User: The target is a MarR family transcriptional regulator from Polynucleobacter: MKTLISLNATGFEYFLFMESKDAVHKKYDISERECFILRVISQSYIRNQKMRVSDVLALKDFASPATLHGIVKSLIKKGNLSVLLDAVDGRVKYLEPTPLTLKMYKEMTKNFMKIGRGN

The starting minibinder is: GPTEEELFAAAGPEFPAAEFVRANLPDDPEARRRVLERLAELLEARRRLDALLREFEGIPYGELSPEQQERLDRAFDAFVDALRALKDEFRAAQ

Where do they meet?

Advisor: The binder, mainly through helices 2 and 4, covers a largely helical site. There the target offers nonpolar F12, F15, L16, A23, V24 and I115 among charged E13, E19, K26, K27 and K114. All structures and binding effects here are computed predictions, not measurements.

User: Binder L83, in helix 4, rests against target E19, S20 and I115. How does L83R stack up against the start in predicted binding?

Advisor: Far behind it. No reliable complex emerges, probably because a long, charged side chain cannot settle into leucine's place beside I115.

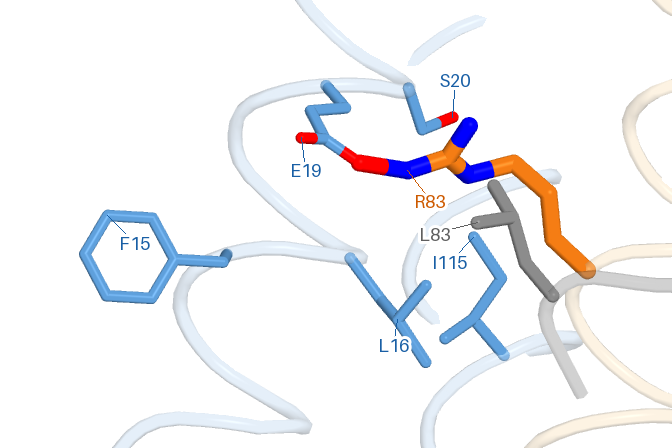
L83R near target E19, S20 and I115, with the old side chain gray, the new one orange and target residues blue. In every panel, a dashed line is a polar contact in that particular model; the discussion ignores those that don't recur across predictions.

User: F76, in helix 4, touches target A23 and V24. Is F76Y predicted to be the better binder?

Advisor: No, comparable, so F76 stays. Tyrosine keeps those contacts and hydrogen-bonds to target N111 and the S20 backbone. Lost contacts elsewhere, and binder D73 nearing the like-charged target E107, may cancel the benefit.

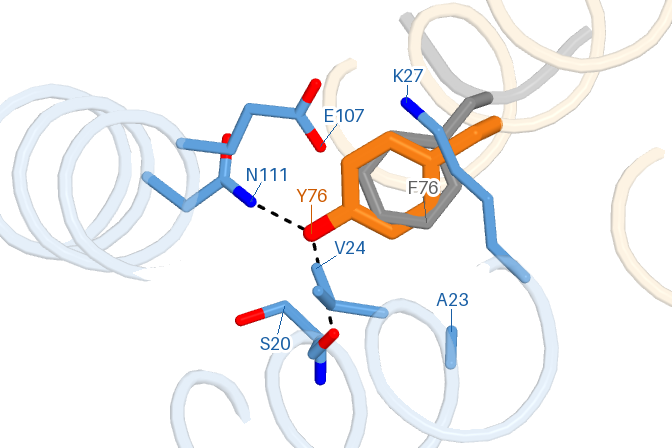
F76Y with target S20, A23, V24 and N111.

User: K87, in helix 4, touches target L16 and hydrogen-bonds to the I115 and R117 backbone. Does K87N strengthen or weaken the modelled complex?

Advisor: It strengthens it, and this mutant becomes the best design so far. Asparagine gives up the R117 bond, keeps L16 and I115, and hydrogen-bonds to E13. A short, neutral amide seems well suited to bridging E13 and I115.

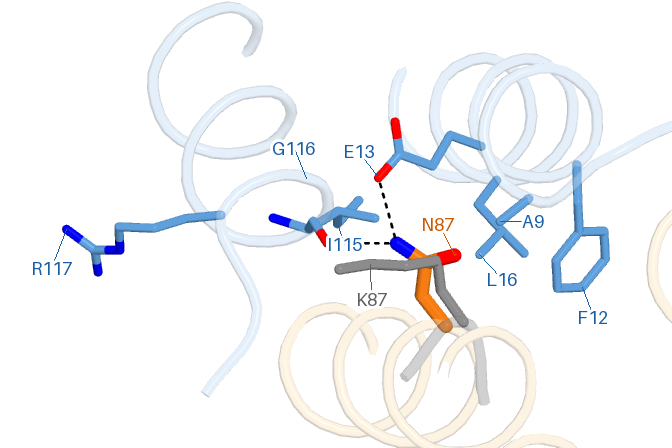
K87N with target E13, L16, I115 and R117.

User: A17, in helix 2, grazes target F12, L16 and E19, while L72, in helix 4, grazes K27. How does A17V with L72Y compare with the best design so far?

Advisor: Roughly level in predicted binding, so neither is kept. Both make fuller contact, and valine also reaches target F15, but extra contact evidently need not help.

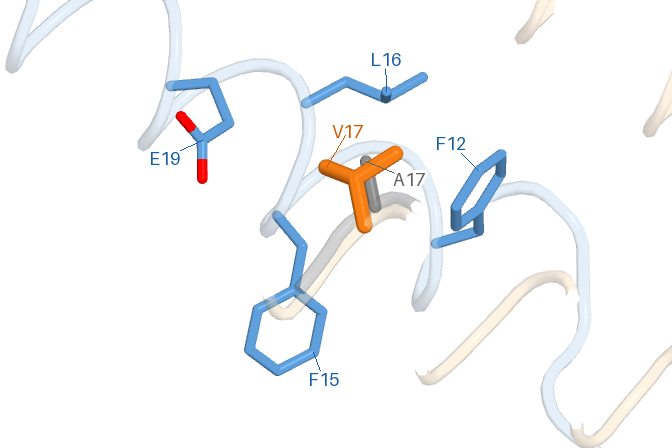
A17V with target F12, F15, L16 and E19.

User: Besides A17, helix 3's L53 touches target K26, and helix 4's F79 touches E19 and A23. Is the A17R, L53W, F79L mutant predicted to bind better?

Advisor: No, far worse. Arginine forms salt bridges with target E19 and D22, and tryptophan keeps K26. However, L79 only skims A23, and binder L86 loses F12. Poorer nonpolar packing may outweigh the salt bridges, though no single mutation can be blamed.

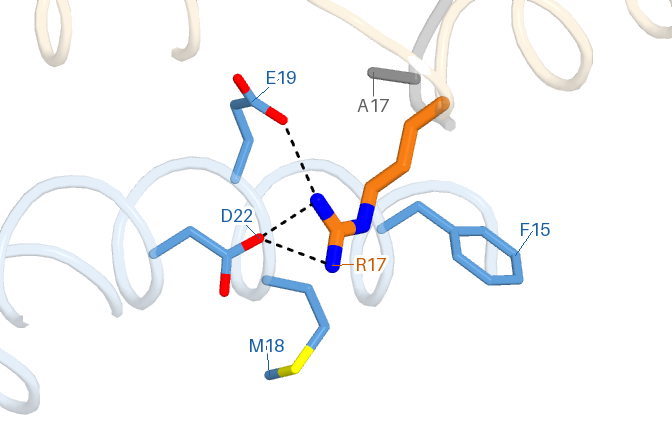
A17R with target F15, M18, E19 and D22, the old binder overlaid on the new pose.

User: Loop residue Y61 touches target K27 and Y28, and helix 4's V80 touches N111, K114 and I115. Do Y61F and V80D, together with A17L, strengthen or weaken the predicted complex?

Advisor: They weaken it, and the binder sits differently. L17 meets target L100, D80 meets target V83, and F61 has no lasting partner. A charge facing I115 could disfavor the original placement, but the mutations are not separated.

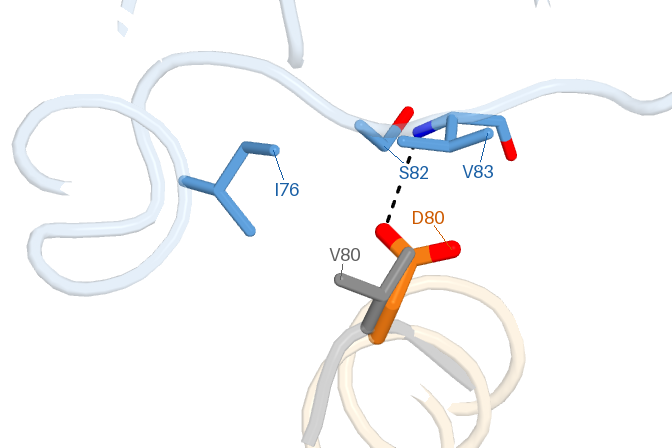
V80D with target I76, S82 and V83, the old binder overlaid on the new pose.

User: Loop residue P60 brushes target Y28, D29 and K78. L83 touches L16, S20 and I115, and N87 bridges E13 and I115. Where do predictions place P60L, L83Y and N87I combined?

Advisor: Far behind the best design so far, with no dependable binding arrangement. Tyrosine may crowd leucine's space, and isoleucine cannot make the amide's hydrogen bonds, but the cause is unresolved.

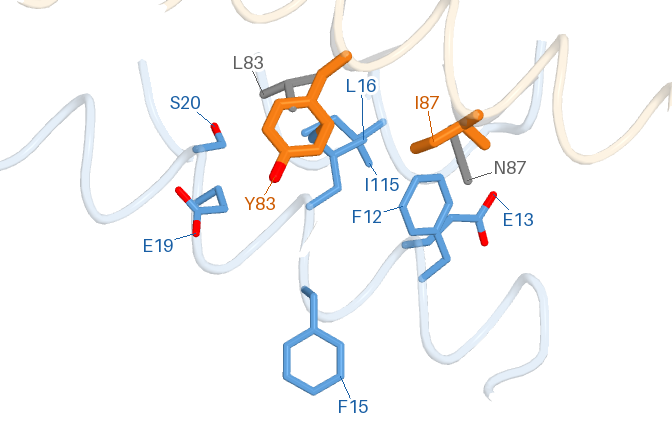
N87I and L83Y near target E13, L16, S20 and I115.

User: F79 lies against target E19 and A23. Is F79Y expected to bind better?

Advisor: No, about the same, so F79 stays. Tyrosine keeps A23 but loses E19, which pairs with binder R46 instead. R46 also nears the positive target K26, so the changes may balance.

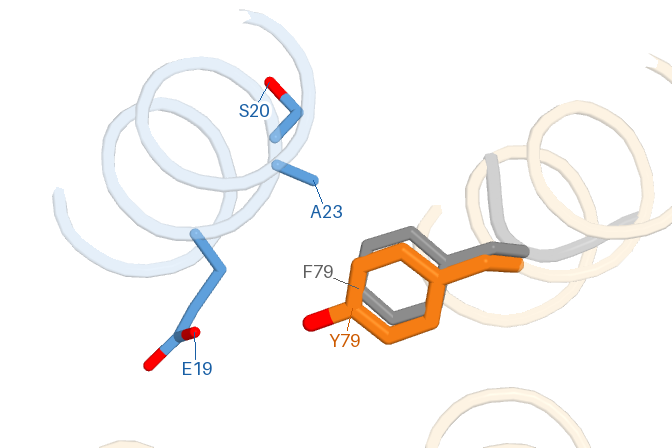
F79Y with target E19, S20 and A23.

User: V80 sits against target N111, K114 and I115. Does V80W strengthen or weaken the computed complex?

Advisor: It weakens it greatly, leaving no trustworthy placement. The large indole probably cannot fit where valine lies close against the target helix.

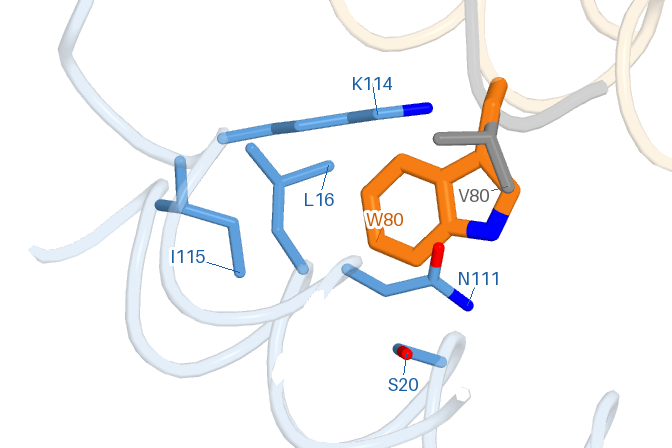
V80W near target N111, K114 and I115.

User: R91, late in helix 4, forms a salt bridge with target E13 and hydrogen-bonds to the G116 backbone. How does R91Q stack up?

Advisor: Ahead in predicted binding, making it the best design so far. Glutamine trades both bonds for contact with target R117, and binder V80 loses N111. These contacts do not readily explain the gain.

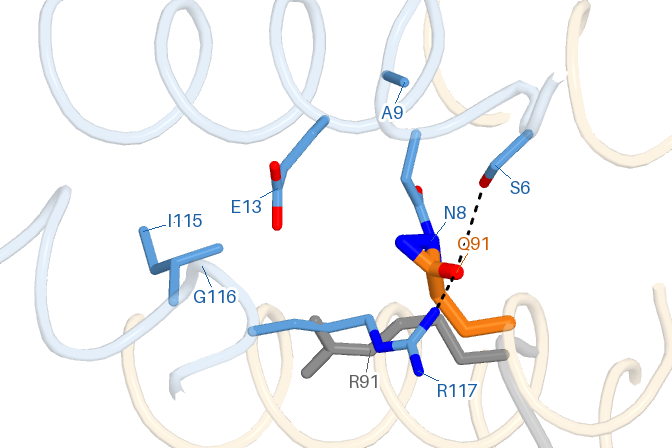
R91Q with target E13, G116 and R117.

User: A17 still only brushes the target, helix 4's L86 touches F12, and N87 bonds to E13 and I115. Is the A17F, L86I, N87K mutant predicted to be better?

Advisor: No, far worse, with no credible complex. The starting design bound in the model with K87, so lysine alone seems an insufficient explanation. Bulk at 17 or altered branching at 86 may contribute.

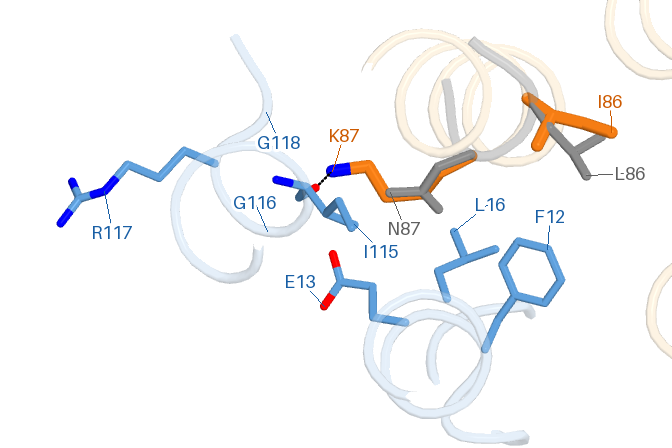
N87K and L86I near target F12, E13, L16 and I115.

User: A17 skims target F12, F15, L16 and E19, and L53 touches K26. Do A17P and L53F strengthen or weaken the modelled complex?

Advisor: They strengthen it, and both carry forward. Proline nestles against L16 and E19, while phenylalanine spans A23, K26 and K27. Proline may suit the beginning of helix 2, and the ring may cover the lysines' nonpolar stems. Either could supply the gain.

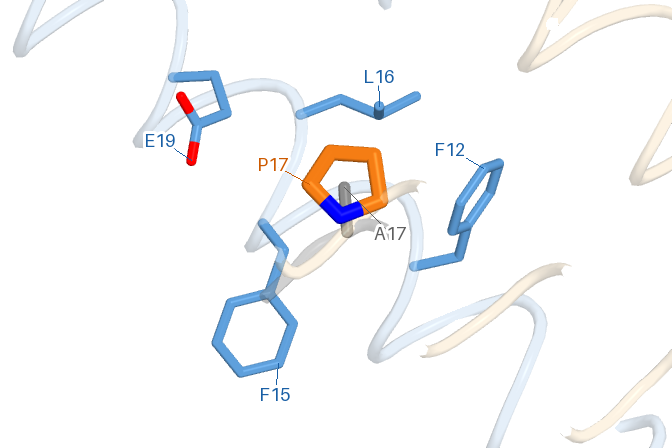
A17P with target F12, F15, L16 and E19.

User: P16, in helix 2, touches target F15. In the loop, P60 grazes D29 and K78, and E63 has no lasting partner. How do P16A, P60G and E63Q together compare?

Advisor: Ahead in predicted binding, so all three join the best design so far. A16 keeps F15, G60 stays peripheral, and Q63 reaches K78. Binder Y61 and L72 gain target Y28 and K27, although V80 loses K114 and L83 loses L16. A more flexible loop may settle closer, but no mutation is isolated.

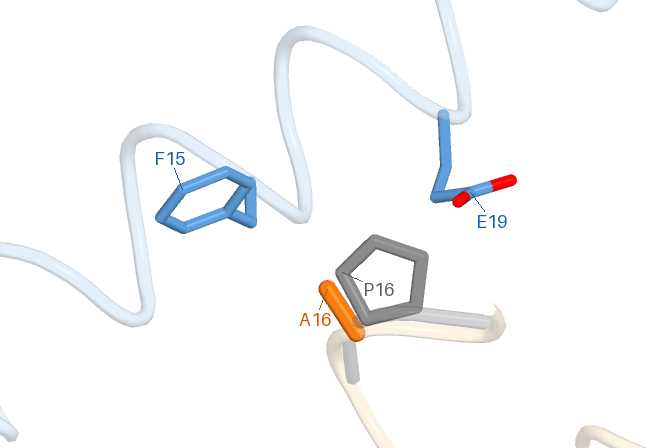
P16A with target F15 and E19.

User: Q91 now hydrogen-bonds to the target A9 backbone. Is reverting with Q91R predicted to give a better binder?

Advisor: No, a comparable one, so Q91 stays. The E13 salt bridge returns without a net benefit. Glutamine's earlier advantage may depend on the surrounding design.

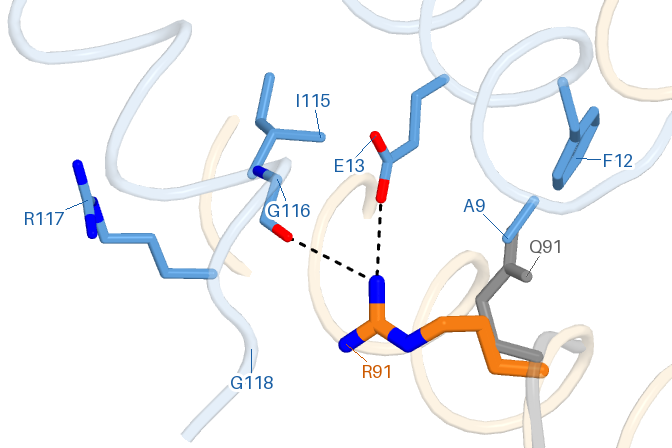
Q91R with target A9, E13 and R117.

User: Binder A9, in helix 1, has no steady partner, and helix 2's V21 touches target F12. Do A9E and V21L strengthen or weaken the predicted complex?

Advisor: Neither, and they are not kept. E9 stays out of the interface and leucine still touches F12, suggesting that either aliphatic side chain serves at 21.

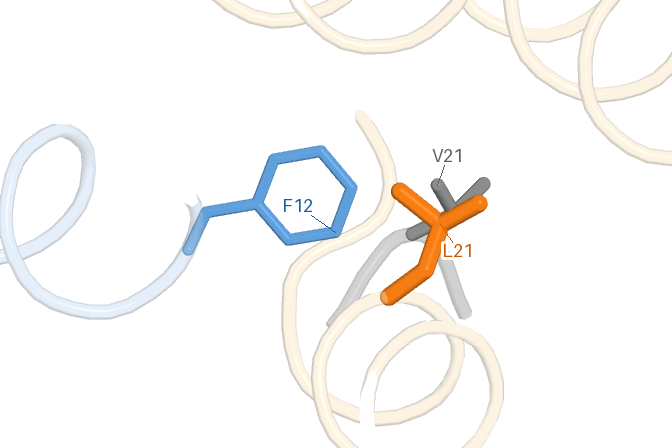
V21L with target F12.

User: E89, in helix 4, makes no consistent target contact. How does E89A stack up?

Advisor: Roughly level in predicted binding, so E89 stays. Alanine finds no partner either, which probably explains the indifference.

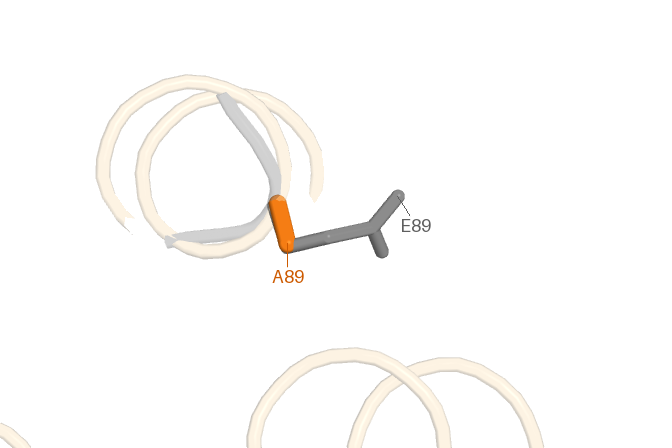
E89A, with no target residue close enough to draw.

User: Which design is best overall, and what does this target want?

Advisor: The best carries P16A, A17P, L53F, P60G, E63Q, K87N and R91Q. It is predicted to bind far better than the start, with a confidently modelled interface: GPTEEELFAAAGPEFAPAEFVRANLPDDPEARRRVLERLAELLEARRRLDALFREFEGIGYGQLSPEQQERLDRAFDAFVDALRALNDEFQAAQ

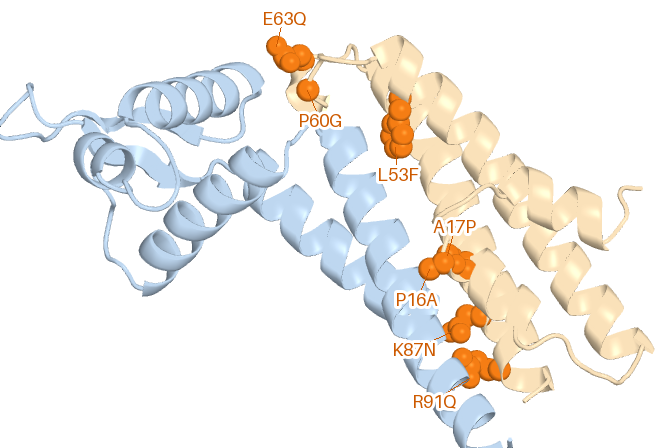
The final complex, target pale blue and binder pale orange, with side chains that differ from the start as orange spheres.

The predictions favor a nonpolar binder face. F20, V21, L86 and F90 surround target F12, F76 and F79 cover A23, and modestly sized V80 and L83 meet I115. Tyrosine is tolerated at 76 and 79, without gain.

At the edges, they favor a short amide at 87 bridging target E13 and the I115 backbone, while glutamine at 91 is a context-dependent preference. Binder D73 and D81 pair with target K27 and K114, though neither is tested. Proline at 17 with phenylalanine at 53 is favored as a pair, and A16, G60 and Q63 as a group.

Above all, the predictions argue against bulk or charge beside target I115, most clearly tryptophan at 80 and arginine at 83. Nor do they reliably reward extra hydrogen bonds or salt bridges.